# Fitting a nanobody to a flavin reductase

The nanobody covers a patch of loops, strands and one short stretch of helix on a flavin reductase from a Bacteroidota bacterium. This surface mixes nonpolar and charged side chains with exposed backbone.

Target sequence: MPMKSVKHFTGDDILALPKAYRRTLVNSLNGYKSLCLCGTMNVEGTPNLSLFNSVIHVGANPPLMGLLIRPDVVPRHTLTNMEATGAFTLNHVHEGIYHQAHQASARYPGDVSEFEAVGLSPEYSRLRAPYVGEARVKIGLVVQERHRILANQTLFVVGRVEEVFVPGDALRPDGFLDPERAGSLAGAALDGYYQGKRLARLSYAKPDHDIREIDTDADLPDLTFL

Starting nanobody: EVQLVESGGGLVQPGGSLRLSCAASGVTLSRYDVGWFRQAPGKGREFVATHLILSYGDRTNYADSVKGRFTISRDNAGNSVYLQMNSLRAEDTAVYYCLFLEIRVTIGGPPPKYWGQGTQVTVSS

Predicted complex (target, then binder):
């Protein structure tokens, strides 16, 4: 292996990089990131929308997801709205809306709704937070916990899943929500958008057992979701 | 037809108290989030208090300028919403409006919202 083809950075090297280069490098170190549009609203019903790529699975029971929020980057209305209503939505980004989703990250004046500015439609259900009408996967959450990361004052917001809308053809018989069938994109760094292509689903790994490819795509009519 | 009628406004000295009422007709109040907003001359309408009905526990919110002094409450059986205002200050002078925001049960467009006609509160010595 040619060692000369490997780029190596120490922590001190990274701190010494030009600001824009360091930001791009460090943001791309996660590889592919979950992309979601986060919907919130104020007490008057004014909707807000922000794009996040730091969405985290926290647990299945209770069903918890997490969101990393940089207070100096995220518009103040997102956090203020979460505190006021206790609710937010996470909406997967697909190929038909990723331009609008990207534009929603722009800094709009406080009296402008990002939904209007980028041409996306708010939809409302049980929670006091708008869904993105054009999204195929929609997740409604109630704020449970907020944690401050002392190293850089990042907020980790934990939400409990209270409502989910998914395309029926993307939800497999075993409960797997197939992101490829849903058209869910992945992000990279701050400006990369990718369609994922599944290599395989594999059987549960056990010591001294061979893994198998799972072929469970046989669809039976399942009316429990209608 | 939904109708909201505020009452209880008036002239009061600094440090005094008032209780605003918002009587609703044409609705079942338990299907609505409710709130109070106010508008001073030459200014935009500003949030005062809300009481949200949520499946995971009701939530009340107050503007920082009124916390500890104002209390929102509702009487679903009597179809009425109240705002108890204590320790009033000159800066509380405004027209106060109640707001009803319908709670959706199925996904859809923006929920209907309804405003009252307003009641004047004047805090002056």
């Amino acid at each position: 292996m040619p060692m000369k083809s490997v780029k190596h950075f120490t922590g001190d090297d990274i701190l010494a990089l030009p600001k824009a280069y360091r930001r791009t490098l460090v943001n791309s170190l996660n590889g592919y990131k979950s992309l979601c549009l986060c919907g919130t609203m104020n007490v008057e019903g004014t909707p807000n929308l922000s794009l996040f790529n730091s969405v985290i699975h926290v647990g299945a029971n209770p069903p918890l997801m997490g969101l990393l929020i940089r207070p100096d980057v995220v518009p103040r209305h997102t956090l203020t709205n979460m505190e006021a209503t206790g609710a937010f939505t996470l909406n997967h980004v697909h190929e038909g809306i990723y331009h609008q989703a990207h534009q929603a990250s722009a800094r709009y004046p406080g009296d402008v709704s990002e939904f209007e500015a980028v041409g996306l439609s708010p939809e409302y259900s049980r929670l006091r937070a708008p869904y993105v009408g054009e999204a195929r996967v929609k997740i409604g959450l109630v704020v449970q916990e907020r944690h401050r990361i002392l190293a850089n004052q990042t907020l980790f917001v934990v939400g409990r899943v209270e409502e989910v809308f998914v395309p029926g053809d993307a939800l497999r018989p075993d409960g797997f929500l197939d992101p490829e069938r849903a058209g869910s994109l992945a992000g990279a760094a701050l400006d990369g958008y990718y369609q994922g292509k599944r290599l395989a689903r594999l059987s549960y790994a056990k010591p001294d057992h061979d893994i198998r490819e799972i072929d469970t795509d046989a669809d039976l009519p399942d009316l429990t979701f209608l | 037809e939904v109708q909201l009628v505020e009452s209880g406004g008036g002239l009061v000295q600094p440090g005094g108290s008032l209780r605003l009422s918002c009587a609703a007709s044409g609705v079942t109040l338990s299907r609505y989030d409710v709130g109070w907003f106010r508008q001073a001359p030459g200014k935009g309408r500003e949030f005062v208090a809300t009481h949200l009905i949520l499946s995971y526990g009701d939530r009340t919110n107050y503007a920082d300028s009124v916390k500890g002094r104002f209390t929102i409450s509702r009487d679903n059986a009597g179809n009425s919403v109240y705002l108890q205002m204590n320790s009033l200050r000159a800066e509380d002078t405004a027209v106060y409006y109640c707001l009803f925001l319908e709670i959706r049960v199925t996904i859809g467009g923006p929920p209907p919202k309804y405003w009252g006609q307003g009641t004047q509160v004047t805090v002056s010595s």

Numbering is sequential along each chain, not by an antibody scheme. The binder's third complementarity-determining loop, CDR3, follows the target loop from Glu123 to Arg128, while CDR2 reaches target Thr85 and Val142. Binder Asp33 forms a salt bridge with target Arg128, and the framework rests against target Val43, Glu44 and Ala84.

All structures and outcomes here are computed by a structure prediction model, so they are plausible estimates, not measured results. Each round edits the incumbent, the best binder so far.

1. L54Y/I107L. Binder Leu54, in CDR2, has no steady partner, while Ile107, in CDR3, lies against target Glu123, Ser125, Tyr131 and Phe165. The modelled interaction gets much stronger, and this variant becomes the incumbent. Tyr54 hydrogen-bonds to the backbone of target Thr85 and meets Leu127 and Val142. Leu107 trades target Ser125 for Tyr124 and Lys138, and binder Ser55 gains a backbone hydrogen bond to target Glu162. Engaging an idle position probably helps, although neither edit is isolated.

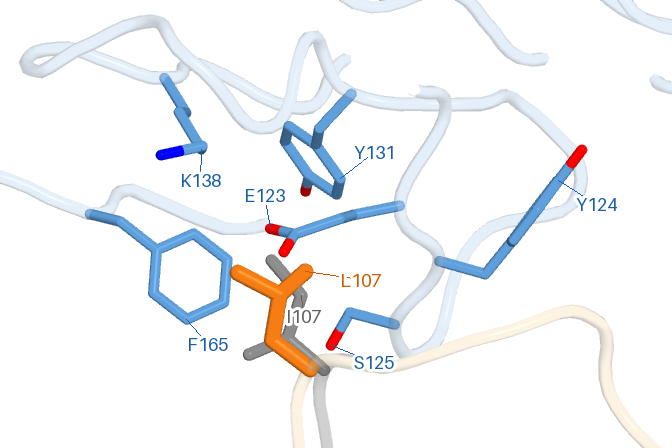
I107L, with the old side chain gray, the new one orange and target residues, including Tyr131, Lys138 and Phe165, blue. Here and below, any dashes link polar atoms that lie close in one sampled model; a bond that most other predictions lack is treated as absent in the text.

2. L52M/Y56N/G109S. In CDR2, Leu52 contacts target Thr85 and Arg128, and Tyr56 contacts target Arg160. In CDR3, Gly109 grazes target Tyr124. A large predicted loss leaves the incumbent in place. All three replacements keep the same partners, so the contacts do not explain it.

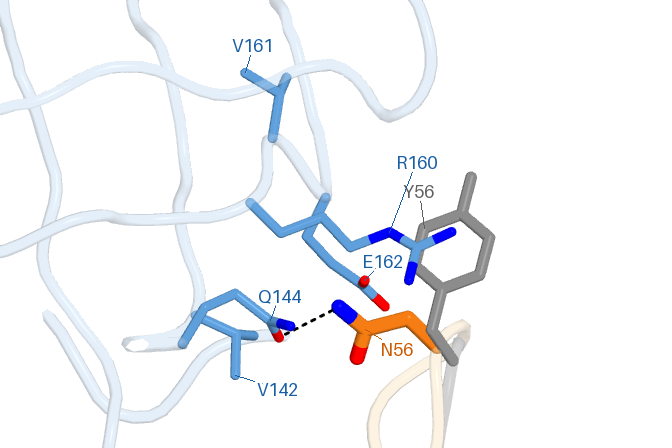
Y56N with target Arg160, Val161 and Glu162.

3. K113R. Lys113, in CDR3, hydrogen-bonds to the backbone of target Glu44. The edit is predicted to be tolerated, but brings no gain and is not kept. Arginine bonds to the backbone of target Val43 and leans on Glu44, apparently an even exchange.

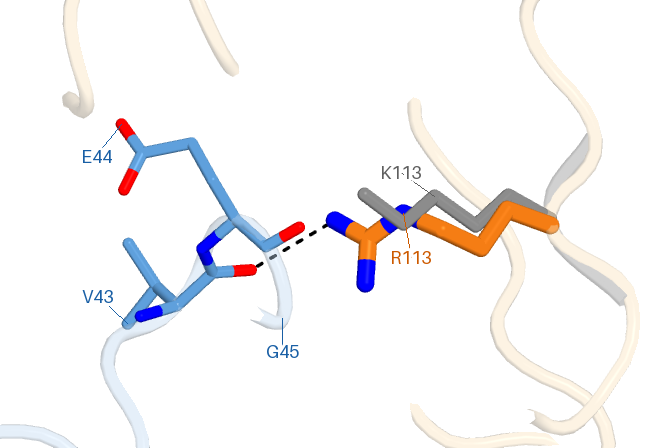
K113R with target Val43, Glu44 and Gly45.

4. S55W. Binder Ser55 makes two hydrogen bonds to target Glu162, one through its backbone. The predicted effect is strongly negative, and serine stays. Tryptophan touches target Arg126, Leu127 and Glu162 but loses both bonds. Its bulk probably displaces CDR2, since binder Tyr54 and Tyr56 leave target Val142 and Arg160, respectively.

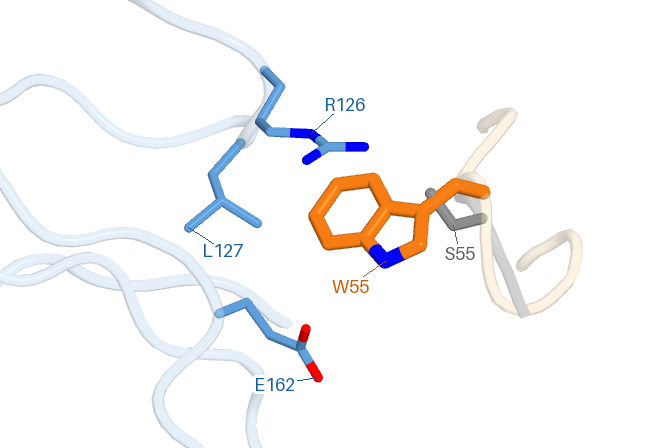
S55W with target Arg126, Leu127 and Glu162, the old binder superimposed on the new pose.

5. Y54F/E102Y/G108A. Binder Tyr54 bonds to the backbone of target Thr85, while the CDR3 backbone at Glu102 and Gly108 bonds to target Arg128 and Tyr124, respectively. The set is predicted to be very damaging and is dropped. No reliable pose emerges. Losing the tyrosine hydroxyl could matter, but so could either CDR3 edit.

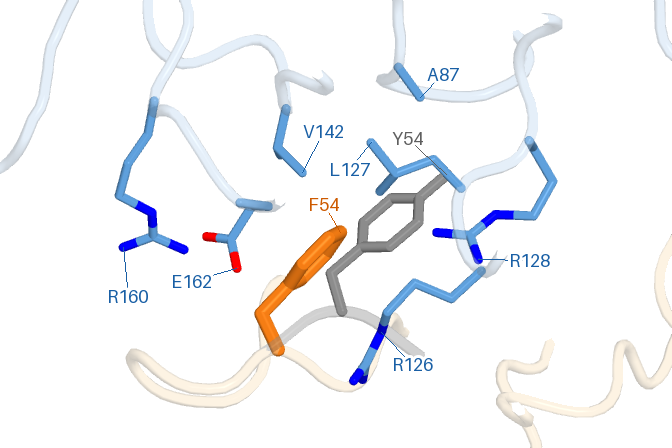
Y54F with target Ala87, Leu127 and Val142.

6. L52F/Y54K/S55D. The original CDR2 residues together engage target Thr85, Leu127, Arg128, Val142 and Glu162. The modelled interaction gets much weaker, and the incumbent stands. Phe52 keeps leucine's partners, but Lys54 finds no lasting contact, and Asp55 only brushes target Arg126. The lost hydrogen bonds and packing likely outweigh a new salt bridge from binder Lys67 to target Glu83.

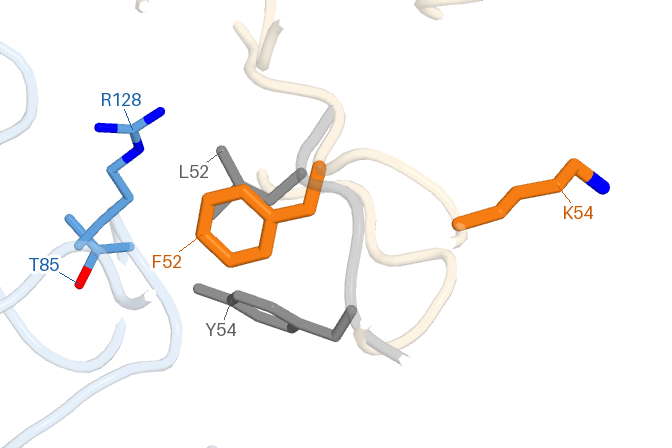
Y54K and L52F with target Thr85 and Arg128, the old binder superimposed on the new pose.

7. Y54S/P110G. Binder Tyr54 spans target Thr85, Leu127 and Val142, and Pro110, in CDR3, rests on target Tyr124. The pair is rejected with a large predicted loss. The binder cannot be placed with confidence. Serine may be too short for tyrosine's partners, and glycine may loosen CDR3.

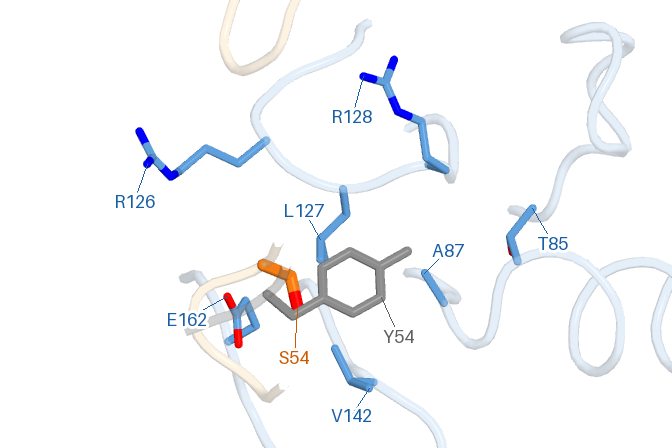
Y54S with target Thr85, Leu127 and Val142, the variant superimposed on the earlier pose.

8. L107N/G108A/K113R. Binder Leu107 sits against a patch including target Tyr131 and Phe165, while binder Gly108 and Lys113 bond to the target backbone at Tyr124 and Glu44. The predicted effect is sharply negative, and nothing carries forward. The pose is uncertain. Because K113R alone makes little difference, suspicion falls on the polar asparagine or alanine's added methyl group.

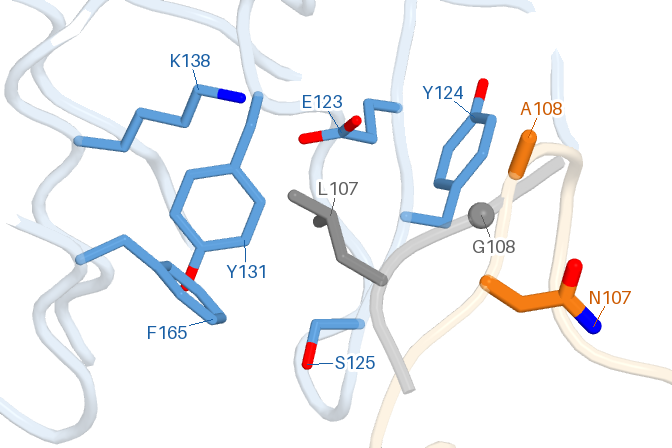
L107N and G108A with target Tyr124, Tyr131 and Phe165.

9. L101M. Leu101, in CDR3, holds target Arg128 by packing and a backbone hydrogen bond. The modelled interaction is essentially unchanged, so leucine remains. Methionine preserves both contacts, suggesting some freedom of nonpolar shape here, although binder Leu107 loses touch with target Tyr124.

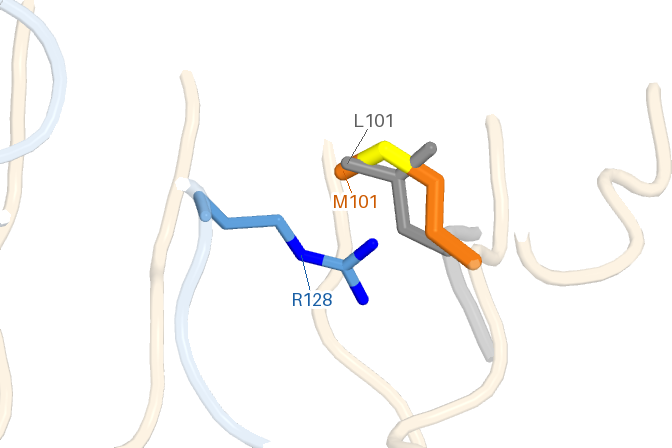
L101M with target Arg128.

10. Y56K/L107R. Binder Tyr56 lies along target Arg160, and binder Leu107 meets target Glu123, Tyr124, Tyr131, Lys138 and Phe165. Predicted to be highly damaging, the pair is discarded. There is no dependable pose to inspect, but each edit brings positive charge toward a basic target residue, so repulsion is plausible.

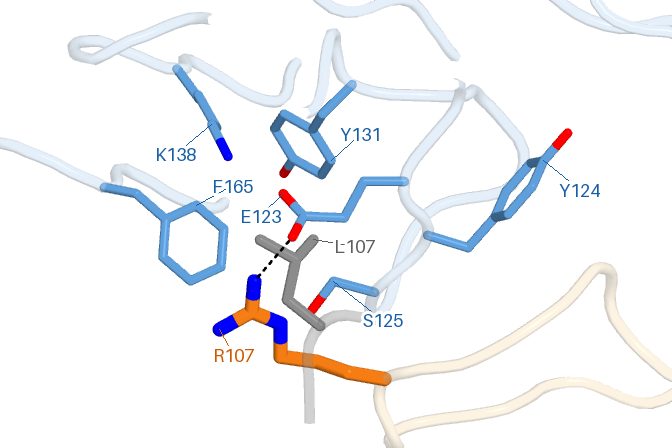
L107R with target Glu123, Tyr131, Lys138 and Phe165.

11. Y56N. Binder Tyr56, the partner of target Arg160, now changes alone. The result is a predicted loss, and tyrosine stays. Asparagine still touches Arg160 and adds a hydrogen bond to target Glu162, which apparently cannot replace the ring's broad surface. The larger loss in round 2 suggests that its other edits add harm.

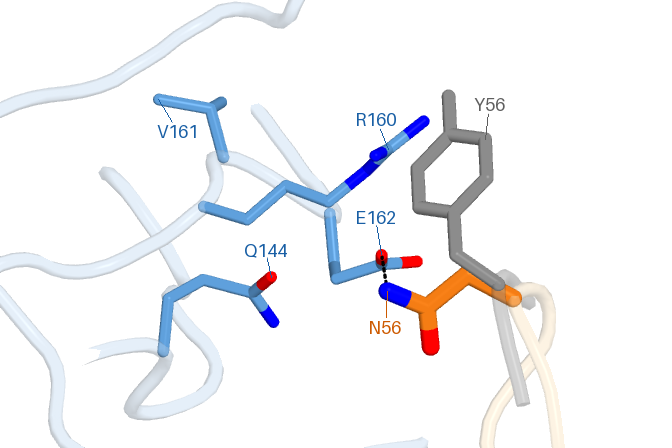
Y56N with target Gln144, Arg160 and Glu162.

12. S55D/T106V/G109T. Binder Ser55 bonds to target Glu162. In CDR3, Thr106 skims target Tyr124 and Ser125, and Gly109 skims the same tyrosine. The modelled interaction becomes far weaker, and the incumbent holds. Asp55 forms a salt bridge with target Arg126 but keeps only its backbone bond to the like-charged Glu162. The CDR3 contacts remain marginal. A poor fit of the short aspartate or strain in CDR3 could be responsible, but the contacts do not settle the cause.

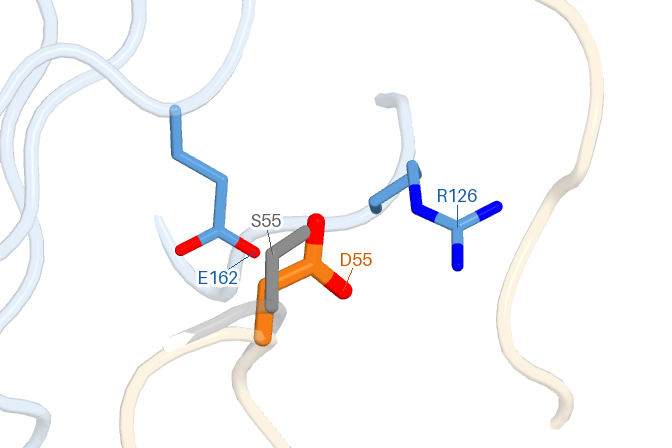
S55D with target Arg126 and Glu162.

13. T50L. Thr50, in CDR2, scarcely reaches target Val43 and Ala84. The edit is predicted to be advantageous and joins the incumbent. Leucine settles against target Val43, probably because its longer, nonpolar side chain closes a gap.

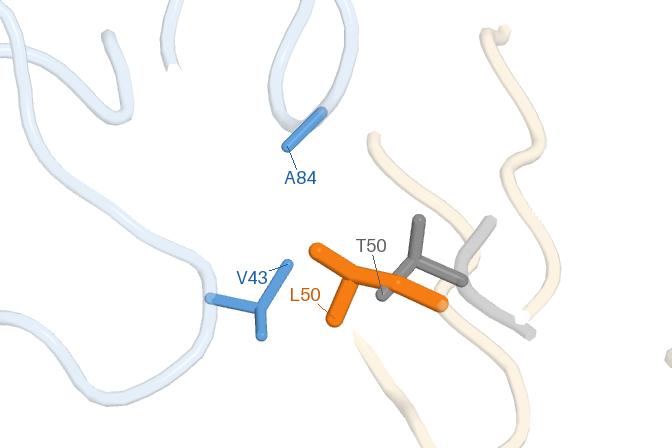
T50L with target Val43 and Ala84.

14. L52F/S55E/L101I. Binder Leu52 touches target Thr85 and Arg128, while binder Ser55 and Leu101 bond to target Glu162 and Arg128, respectively. The predicted effect is positive, and all three edits carry forward. Phe52 and Ile101 keep the existing partners. Glu55 retains the backbone bond and lies against target Glu162 despite their like charges, and binder Tyr56 exchanges a bond to target Val161 for a backbone bond to Glu162. Better seating of CDR2 may explain the gain, but no single edit can be credited.

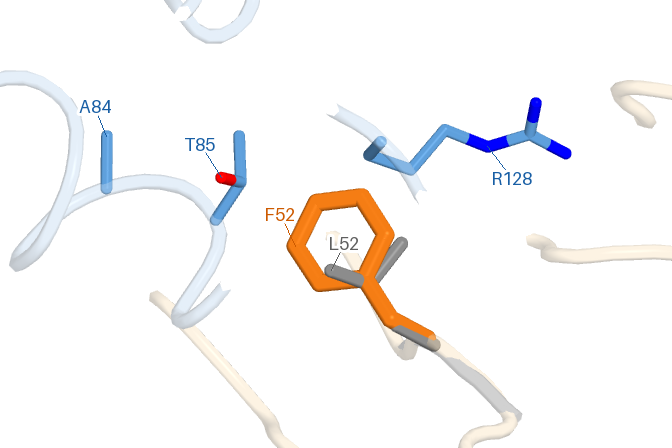
L52F with target Ala84, Thr85 and Arg128.

15. F52R/I101L/G108L. Binder Phe52 and Ile101 both contact target Arg128, and binder Gly108 pairs backbone to backbone with target Tyr124. A large predicted loss rules out the set. No trustworthy pose results. Leu101 serves in earlier incumbents, so the likelier causes are positive charge beside target Arg128 or bulk in place of glycine.

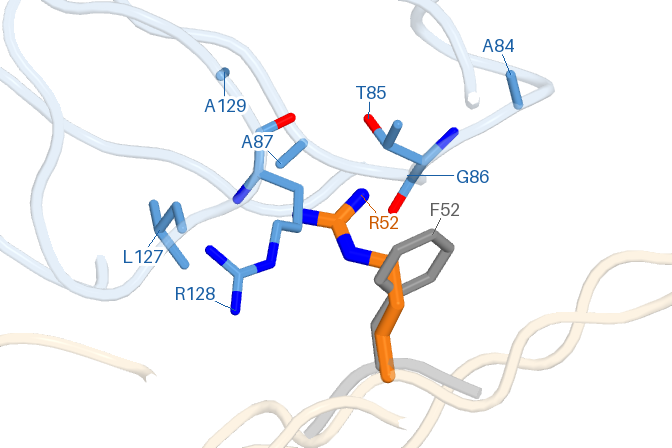
F52R with target Thr85 and Arg128, the variant superimposed on the earlier pose.

16. F52Q. Binder Phe52 rests against target Thr85 and Arg128. The edit is predicted to be severely damaging and is not kept. Glutamine hardly reaches either residue, binder Asp33 loses its packing against Arg128, and binder Tyr54 leaves target Ala87 and Val142. A well-fitting nonpolar side chain here appears to support the neighboring contacts too.

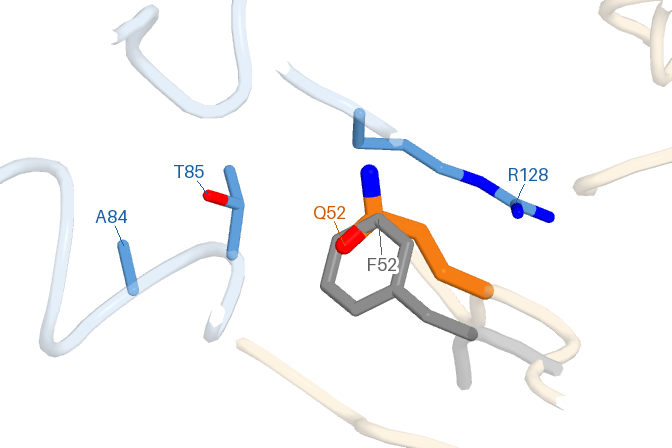
F52Q with target Ala84, Thr85 and Arg128.

17. Y54R. Binder Tyr54 bonds to the backbone of target Thr85 and touches Ala87, Leu127 and Val142. The modelled interaction gets much weaker, so tyrosine remains. Arginine keeps that bond and the Val142 contact but loses target Ala87 and Leu127, while binder Glu55 and Tyr56 lose their backbone bonds to target Glu162. The hydrogen bond alone seems insufficient without the ring's packing.

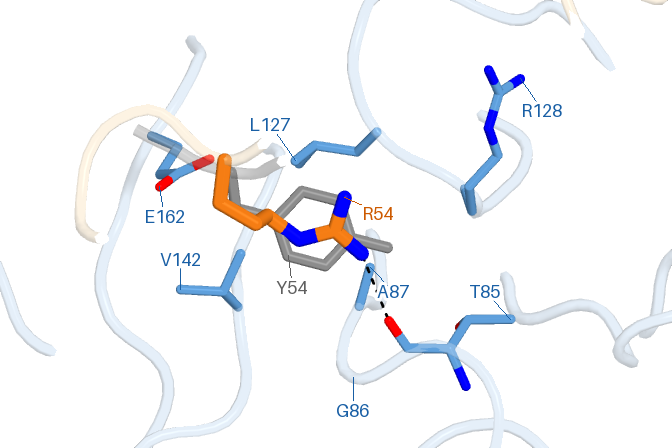
Y54R with target Thr85, Ala87, Leu127 and Val142.

The best design is the incumbent from round 14. It carries T50L/L52F/L54Y/S55E/L101I/I107L, has a confidently modelled interface and shows a large predicted gain over the start.

Final nanobody: EVQLVESGGGLVQPGGSLRLSCAASGVTLSRYDVGWFRQAPGKGREFVALHFIYEYGDRTNYADSVKGRFTISRDNAGNSVYLQMNSLRAEDTAVYYCLFIEIRVTLGGPPPKYWGQGTQVTVSS

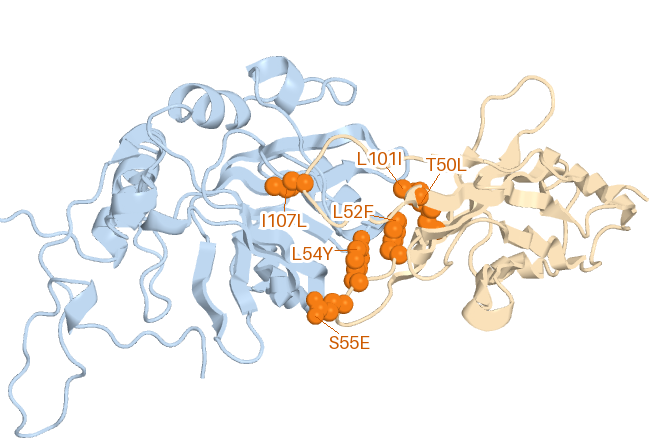
The final complex, with the target pale blue, the binder pale orange and side chains that differ from the start as orange spheres.

Against this target, the predictions favor a CDR2 with leucine at 50 against target Val43, phenylalanine or leucine at 52 against target Thr85 and Arg128, and tyrosine at 56 along target Arg160. At binder position 54 they favor tyrosine, which supplies both packing and a hydrogen bond. Position 55 accepts serine or, with its accompanying edits, glutamate, both of which preserve a backbone bond to target Glu162.

In CDR3, the favored designs have a nonpolar residue at 101, leucine at 107 against target Tyr131 and Phe165, glycine at 108, and intact backbone bonds to target Tyr124 and Arg128. The predictions argue directly against binder Gln52, Arg54, Trp55 and Asn56. They also disfavor Asp55, polar or charged residues at 107 and replacement of Gly108, though that evidence comes only from combined edits.